User: How does a nanobody grip a largely helical surface that mixes greasy side chains with aspartates, whose charges are costly to bury without partners? The target is an archaeal ArsR family transcriptional regulator.

Target sequence: MLQKSLFLKAYGDSPILRVLDFLVTFQDYDYSMKDIAKNAKIGYTTLKLFWKNLVDRKMIKQTRVVGKAKMYKLNTDNPEIKEFIKLYWLVIDRETDRLLKKEKEVTVQH

Starting nanobody: QVQLQESGGGLVQAGGSLRLSCAAAGRTQSITFMGWFRQAPGKEREFVGTMNWHTDRTYYADSVKGRFIISRDNAKNTVYLQMNSLKPEDTAVYYCAARGPPLSDILEYDYWGQGTQVTVSS

Predicted complex (target, then binder):
Amino acid sequence: MLQKSLFLKAYGDSPILRVLDFLVTFQDYDYSMKDIAKNAKIGYTTLKLFWKNLVDRKMIKQTRVVGKAKMYKLNTDNPEIKEFIKLYWLVIDRETDRLLKKEKEVTVQH
Amino acid sequence: QVQLQESGGGLVQAGGSLRLSCAAAGRTQSITFMGWFRQAPGKEREFVGTMNWHTDRTYYADSVKGRFIISRDNAKNTVYLQMNSLKPEDTAVYYCAARGPPLSDILEYDYWGQGTQVTVSS
């Protein structure tokens, strides 16, 4: 059974949303494209289909080069990214509220 | 990775107040929710309340709503539980708990304190 974040359950489970879900929750570090594909649980060739658009729109930024690998992180200076992060946590709160109401209707958690 | 330390437990008379503190250390950047559970003798551990650390929104069990208030120190990785209008049935060991990603379960917490005893006498 695939375990999805509350964000992916609410907005849909797509490759680009998997990448954004990962990058929002781990935004203090930078990663290679291979690392991002691995952690987002998508194929590297799938990541390549939309990677250029993310870079061109400044949603992600290159930080450094390590050997042959370019390293990237979420571009938190971009106003669009700032609003996406706010939306992300609002969605988490709405899903948390919904599920806590459901838990009260069923049983007490251990 | 994240270490939690509770303080502030003790003995208090019914109707009284008590404030618990929980300090987080270690990889605290991974914390997304931080909150409180309690366990009375012979009972299952129950949810008390929690806070989303990114929005400061709080959530409470019905049994404590209106009486307990969760807050945090903006300058420190510390969450508080202000307990007011205490009742004998609030007697329990209170645990601080924290969670990080993945955010797939609302009440599954990754990190736990050792607990602090709260005893409410009638």

Reply: It needs to fit the nonpolar patches while satisfying the polar groups it covers. Every structure and outcome here is a computed prediction, with no binding measurement behind it. Numbering runs sequentially along each chain, without an antibody scheme. Each variant places substitutions in the parent sequence, the best binder design so far, and is compared with it.

User: What does T32V+R57A do?

Reply: It is expected to hurt. Binder Val32 rests on target Trp89 as threonine does, but Ala57 in CDR2 gives up arginine's salt bridge to target Asp97 and hardly reaches Asp93. Lost coverage there may be the cost, though neither substitution is isolated.

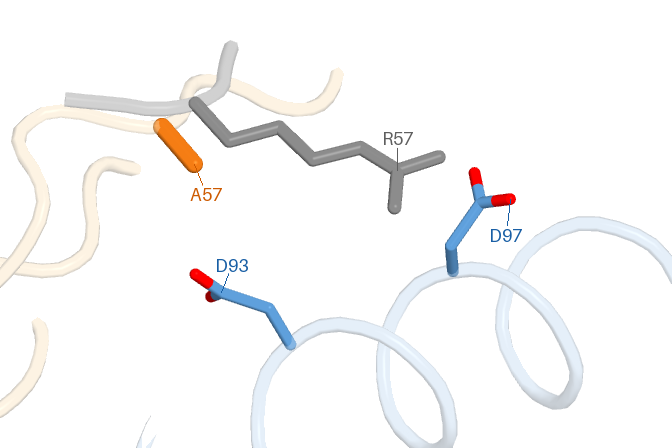
R57A beside target Asp93 and Asp97, with the old side chain gray, the new one orange and target residues blue. Throughout, dashed lines are the polar contacts of just the one model drawn; the text goes by what most predictions agree on, which may be fewer bonds.

User: And T32W+N52Y+S104I?

Reply: This is predicted to be strongly deleterious, with no reliable placement of the binder. In the parent, Thr32 touches target Trp89, while Asn52 and Ser104 hydrogen-bond to target Asp93 and Gln3. Bulkier replacements may crowd these sites or break those bonds.

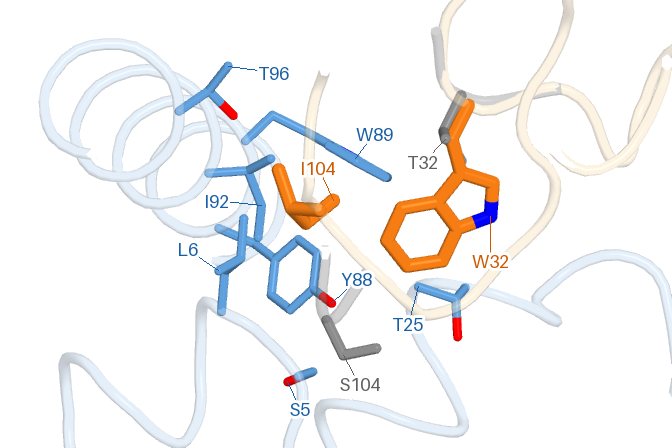
S104I and T32W laid onto the parent's pose, with target Leu6, Trp89 and Ile92.

User: What about N52T+I106L?

Reply: The pair is expected to hurt. Binder Thr52 loses asparagine's hydrogen bond to target Asp93, and Leu106 in CDR3 slips off target Thr96, Leu99 and Leu100. The binder shifts, and its Tyr59 also stops bonding to Asp93. Even similar side chains apparently differ too much in reach or branching.

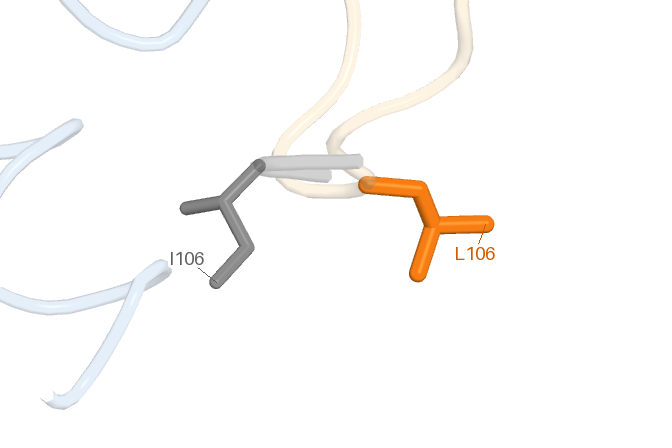
I106L, with the old binder laid onto the new pose and no target residue close enough to draw.

User: How does F33W+Y59L+L103Y fare?

Reply: It is expected to hurt badly, and no dependable pose emerges. The parent's Phe33 and Leu103 both lie against target Ile92, where larger rings might not fit. Leucine at binder position 59 also lacks the hydroxyl that bonds to target Asp93.

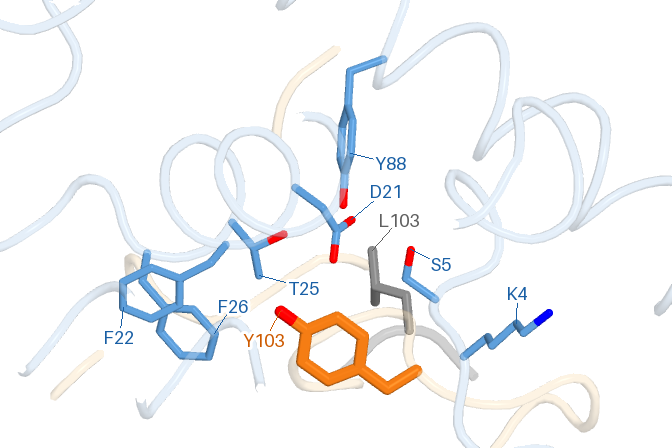
L103Y among target Lys4, Phe22, Thr25, Phe26 and Tyr88.

User: What happens with R57L+D105P?

Reply: This is predicted to be beneficial and becomes the parent sequence. Binder Leu57 still covers target Asp93, so the salt bridge to Asp97 seems dispensable. Pro105 grazes target Leu2, where aspartate has no steady contact, and may stiffen CDR3. The pose shifts: binder Pro102 takes over Leu103's backbone hydrogen bond to target Leu6 and meets Tyr88, while binder Leu103 leaves target Trp89 and Ile92. Either substitution could drive the gain.

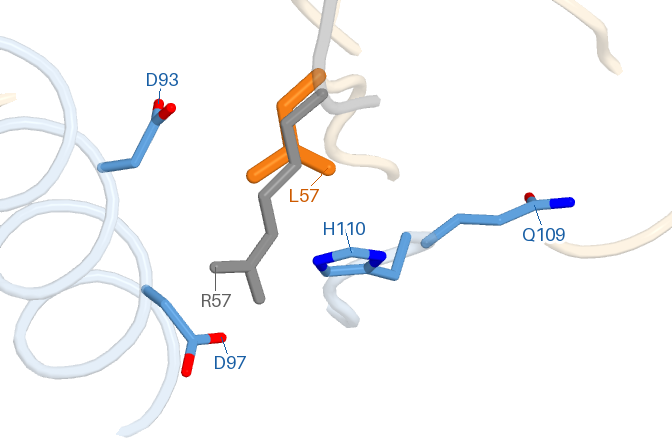
R57L with target Asp93, Asp97, Gln109 and His110.

User: And T32S alone?

Reply: It is expected to help and is carried forward. Binder Ser32 in CDR1 still touches target Trp89, while binder Pro102 gains target Thr25 and binder Leu107 loses target Leu100. Dropping a methyl group may ease the fit, but the contacts give no clear explanation.

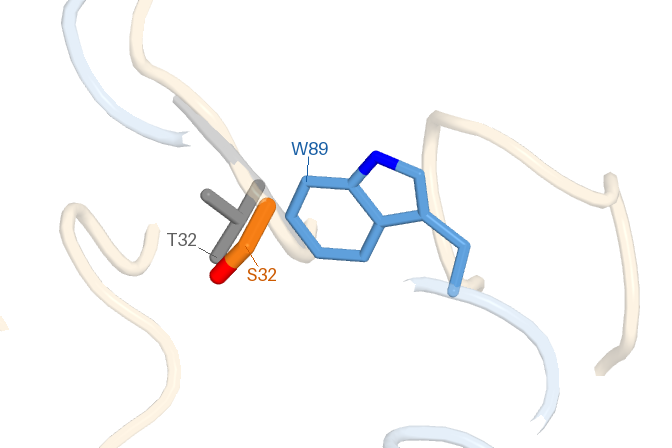
T32S against target Trp89.

User: What comes of F33H+Y59E+I106A?

Reply: The variant is predicted to be severely deleterious and has no trustworthy pose. Histidine brings polarity to target Ile92, and alanine is probably too short for target Leu6, Leu99 and Leu100. Glutamate would replace a hydrogen-bond donor with a negative charge beside target Asp93 and Asp97.

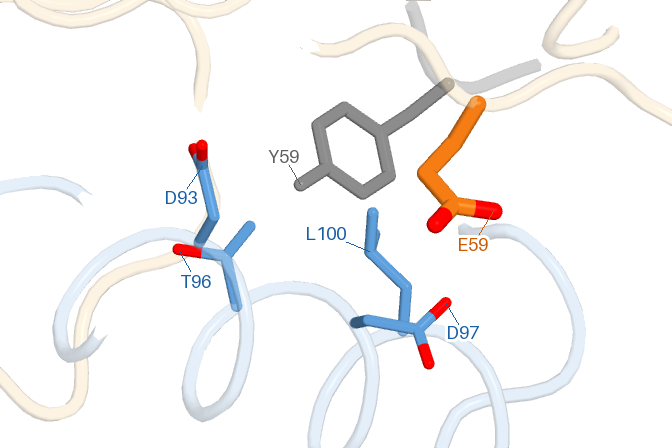
Y59E near target Asp93, Thr96, Asp97 and Leu100.

User: What about F33Y+L103I?

Reply: It is expected to hurt considerably. Binder Tyr33 keeps phenylalanine's contacts with target Ile92 and Thr96, and adds hydrogen bonds to Asp93 and Thr96. Binder Ile103 retains target Gln3 and Lys4 but loses Ser5, and binder Ser104 loses a bond to the target's Lys4 backbone. New hydrogen bonds may not repay the cost of burying a hydroxyl.

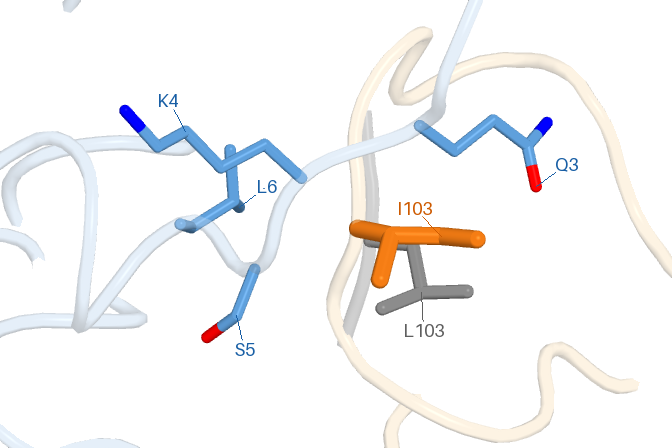
L103I beside target Gln3, Lys4, Ser5 and Leu6.

User: And S30R+N52M+P105E?

Reply: These are predicted to be highly deleterious, leaving the binding pose uncertain. The parent's Ser30 skims target Thr25 and its Pro105 touches target Met1. Methionine cannot reproduce binder Asn52's hydrogen bond to target Asp93, a plausible cause, though the new charges and lost proline may contribute.

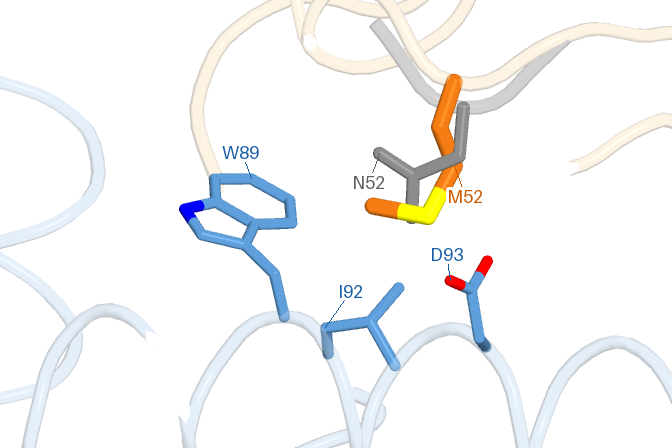
N52M laid onto the parent's pose, near target Trp89, Ile92 and Asp93.

User: What does R27K do?

Reply: It is predicted to be neutral, so the parent stands. Binder Arg27 lies against target Tyr29 and hydrogen-bonds to it, whereas lysine only brushes it. Binder Leu107 regains target Leu100. That CDR1 hydrogen bond appears to matter little.

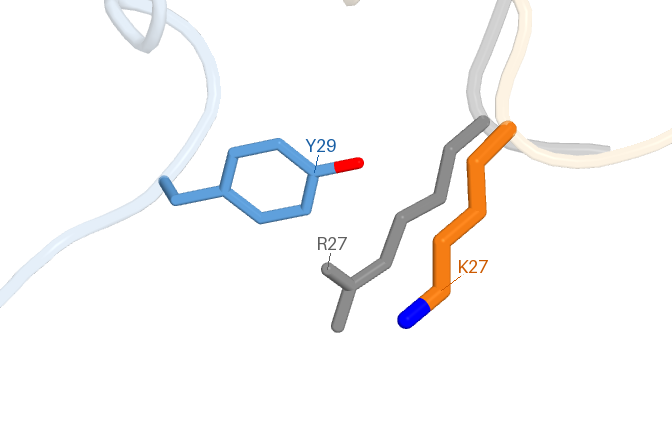
R27K next to target Tyr29.

User: How about S32E+Y59R+I106N?

Reply: This is expected to hurt greatly. Binder Glu32 stays on target Trp89, and Arg59 forms salt bridges with target Asp93 and Asp97 but loses tyrosine's contact with Leu100. Binder Asn106 lets go of the target's leucines, and the pose moves. Charge pairing seemingly cannot make up for the lost nonpolar contact.

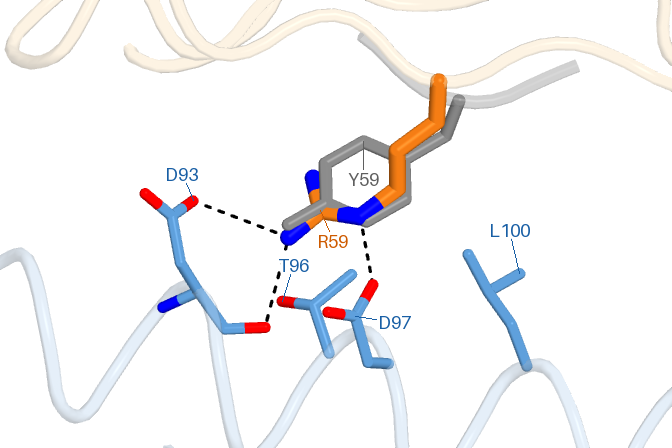
Y59R with target Asp93, Thr96, Asp97 and Leu100.

User: And R27V+S32D+F33Q?

Reply: The combination is predicted to be strongly deleterious. Binder Val27 loses the bond to target Tyr29, Asp32 sets a charge against target Trp89, and Gln33 abandons target Ile92 and scarcely meets Thr96. Since R27K loses the same bond harmlessly, positions 32 and 33 are likelier causes.

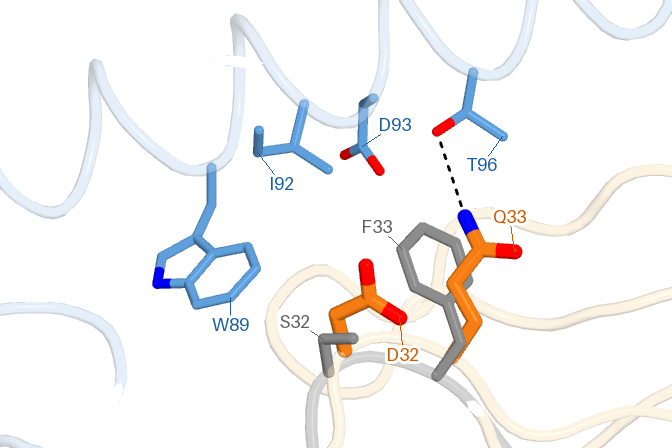
F33Q and S32D facing target Trp89, Ile92, Asp93 and Thr96.

User: What is the effect of F33M+T55R+P101L?

Reply: It is expected to hurt severely, and the model finds no convincing pose. The parent loses its ring against target Ile92, its compact Thr55 bonding to target Asp93, and its rigid Pro101 against target Phe26. More flexible replacements may fit less well.

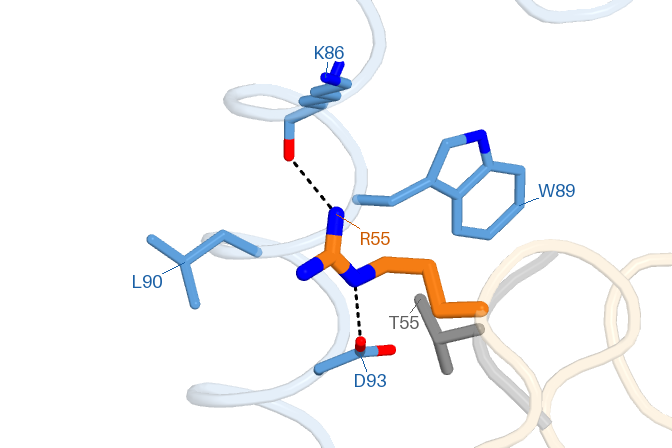
T55R near target Lys86, Trp89, Leu90 and Asp93.

User: What about P102A+I106L?

Reply: This is predicted to be sharply deleterious. Binder Ala102 keeps the backbone bond to target Leu6 but loses Thr25. Binder Leu106 holds target Leu100 while losing Leu6 and Leu99, and binder Ser104 stops bonding to target Lys4. Proline's rigidity and isoleucine's branching may together position CDR3.

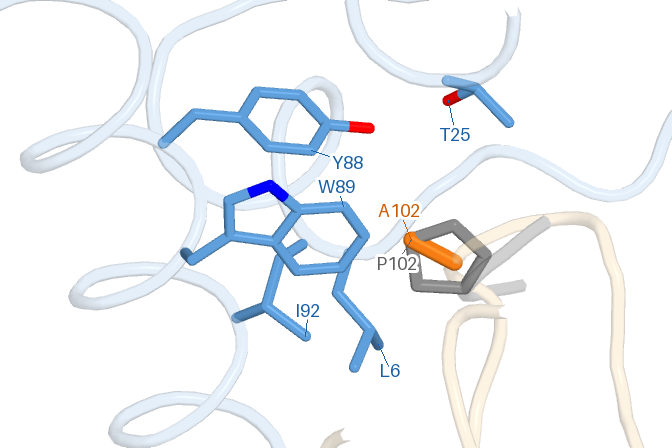
P102A among target Leu6, Thr25, Tyr88, Trp89 and Ile92.

User: And T55Q+P105V?

Reply: The pair is expected to hurt a great deal. Binder Gln55 keeps target Trp89 but loses threonine's hydrogen bond to Asp93, and binder Asn52 no longer nestles against that aspartate. Val105 trades target Met1 for a glancing touch on Gln3. Glutamine may be too long here, and CDR3 may miss its proline.

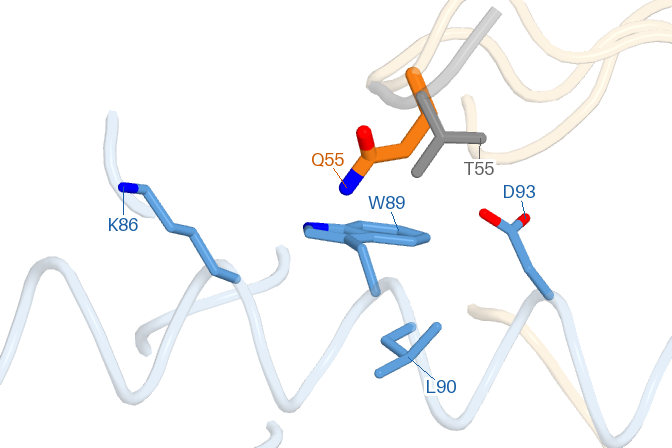
T55Q with target Lys86, Trp89, Leu90 and Asp93.

User: How does S30G+W53I+L103I fare?

Reply: It is predicted to be beneficial and becomes the parent sequence. Binder Gly30 lightly touches target Phe26 as well as Thr25, and position 53 has no steady contact before or after. Binder Ile103 keeps target Lys4 and Ser5 but leaves Gln3, while binder Pro101 replaces Pro102 against target Thr25 and binder Leu107 regains target Leu100. These small changes single out no cause, but tolerance of L103I here points to F33Y as the earlier problem.

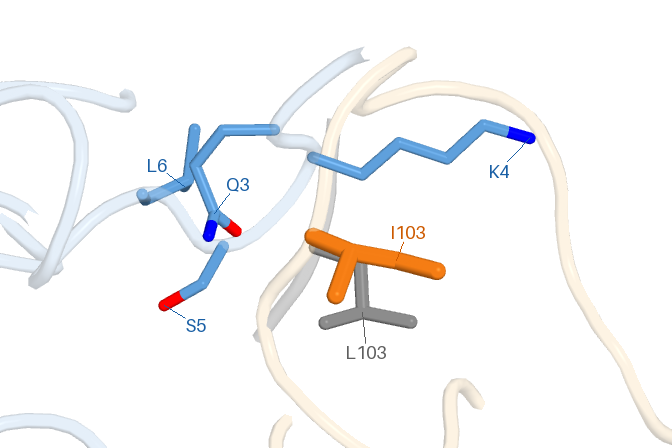
L103I alongside target Gln3, Lys4, Ser5 and Leu6.

User: What about T55L+I103V+I106T?

Reply: This is expected to hurt badly, with no credible pose. Leucine cannot supply binder Thr55's bond to target Asp93, and valine offers less surface to target Lys4 and Ser5. Threonine would put a hydroxyl where binder Ile106 meets target Leu6, Leu99 and Leu100.

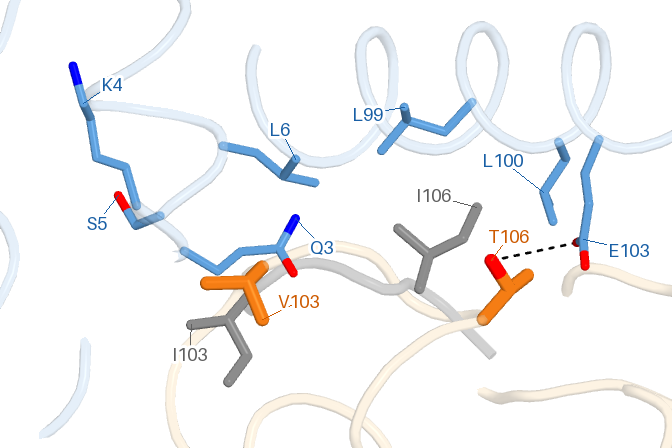
I106T and I103V with target Lys4, Ser5, Leu6, Leu99 and Leu100.

User: And F33L+L57K+Y59G?

Reply: It is predicted to be highly deleterious. Binder Lys57 restores a salt bridge to target Asp97, but Leu33 loses target Ile92 and Gly59 forfeits tyrosine's bonds to target Asp93. Binder Phe47 picks up target Leu100 as binder Ile106 loses it. Removing both aromatic rings probably outweighs the added charge pair.

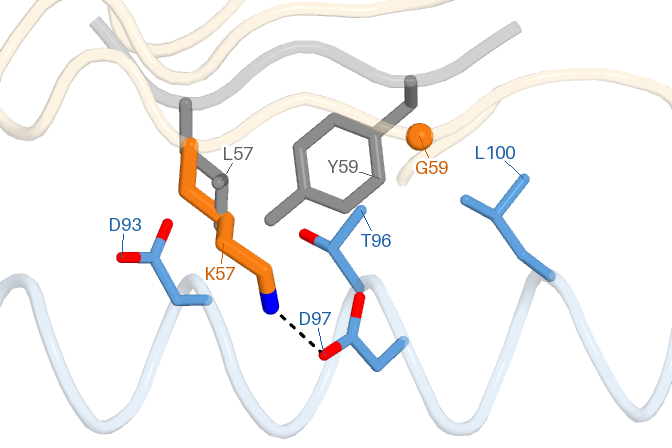
Y59G and L57K near target Asp93, Thr96, Asp97 and Leu100.

User: Which design comes out best overall?

Reply: The one carrying S30G+T32S+W53I+R57L+L103I+D105P. It is predicted to be far better than the start, with a confidently modelled interface.

Final nanobody: QVQLQESGGGLVQAGGSLRLSCAAAGRTQGISFMGWFRQAPGKEREFVGTMNIHTDLTYYADSVKGRFIISRDNAKNTVYLQMNSLKPEDTAVYYCAARGPPISPILEYDYWGQGTQVTVSS

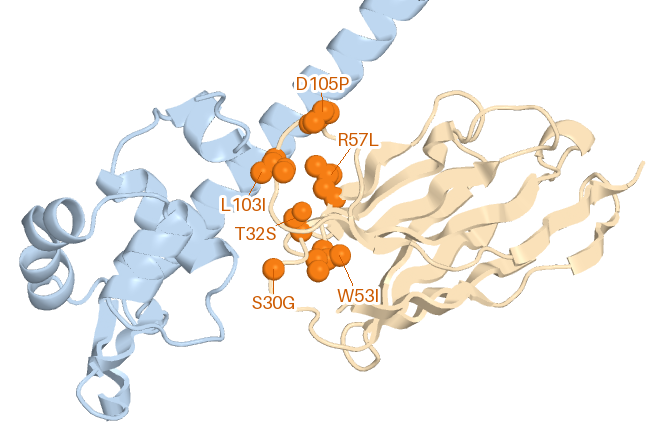
The whole final complex, with the target pale blue, the binder pale orange and side chains that differ from the start as orange spheres.

User: What does this target want from a binder?

Reply: The predictions favor neutral hydrogen-bond donors around target Asp93, supplied by binder Asn52, Thr55 and Tyr59. They also favor closely fitted nonpolar groups: binder Phe33 on target Ile92 and Thr96, and binder Ile106 on target Leu6, Leu99 and Leu100. Every variant altering these positions fares worse, though always with several substitutions at once.

A small serine at binder position 32 suits target Trp89, and leucine serves at binder position 57. In CDR3, the favored design keeps prolines at 101, 102 and 105, with binder Pro102 and Ser104 bonding to the backbone of target Leu6 and Lys4.

The predictions argue against bulk or charge at binder position 32, polar or reshaped side chains at 33 and 106, and giving up the fitted contacts around target Asp93 in exchange for salt bridges.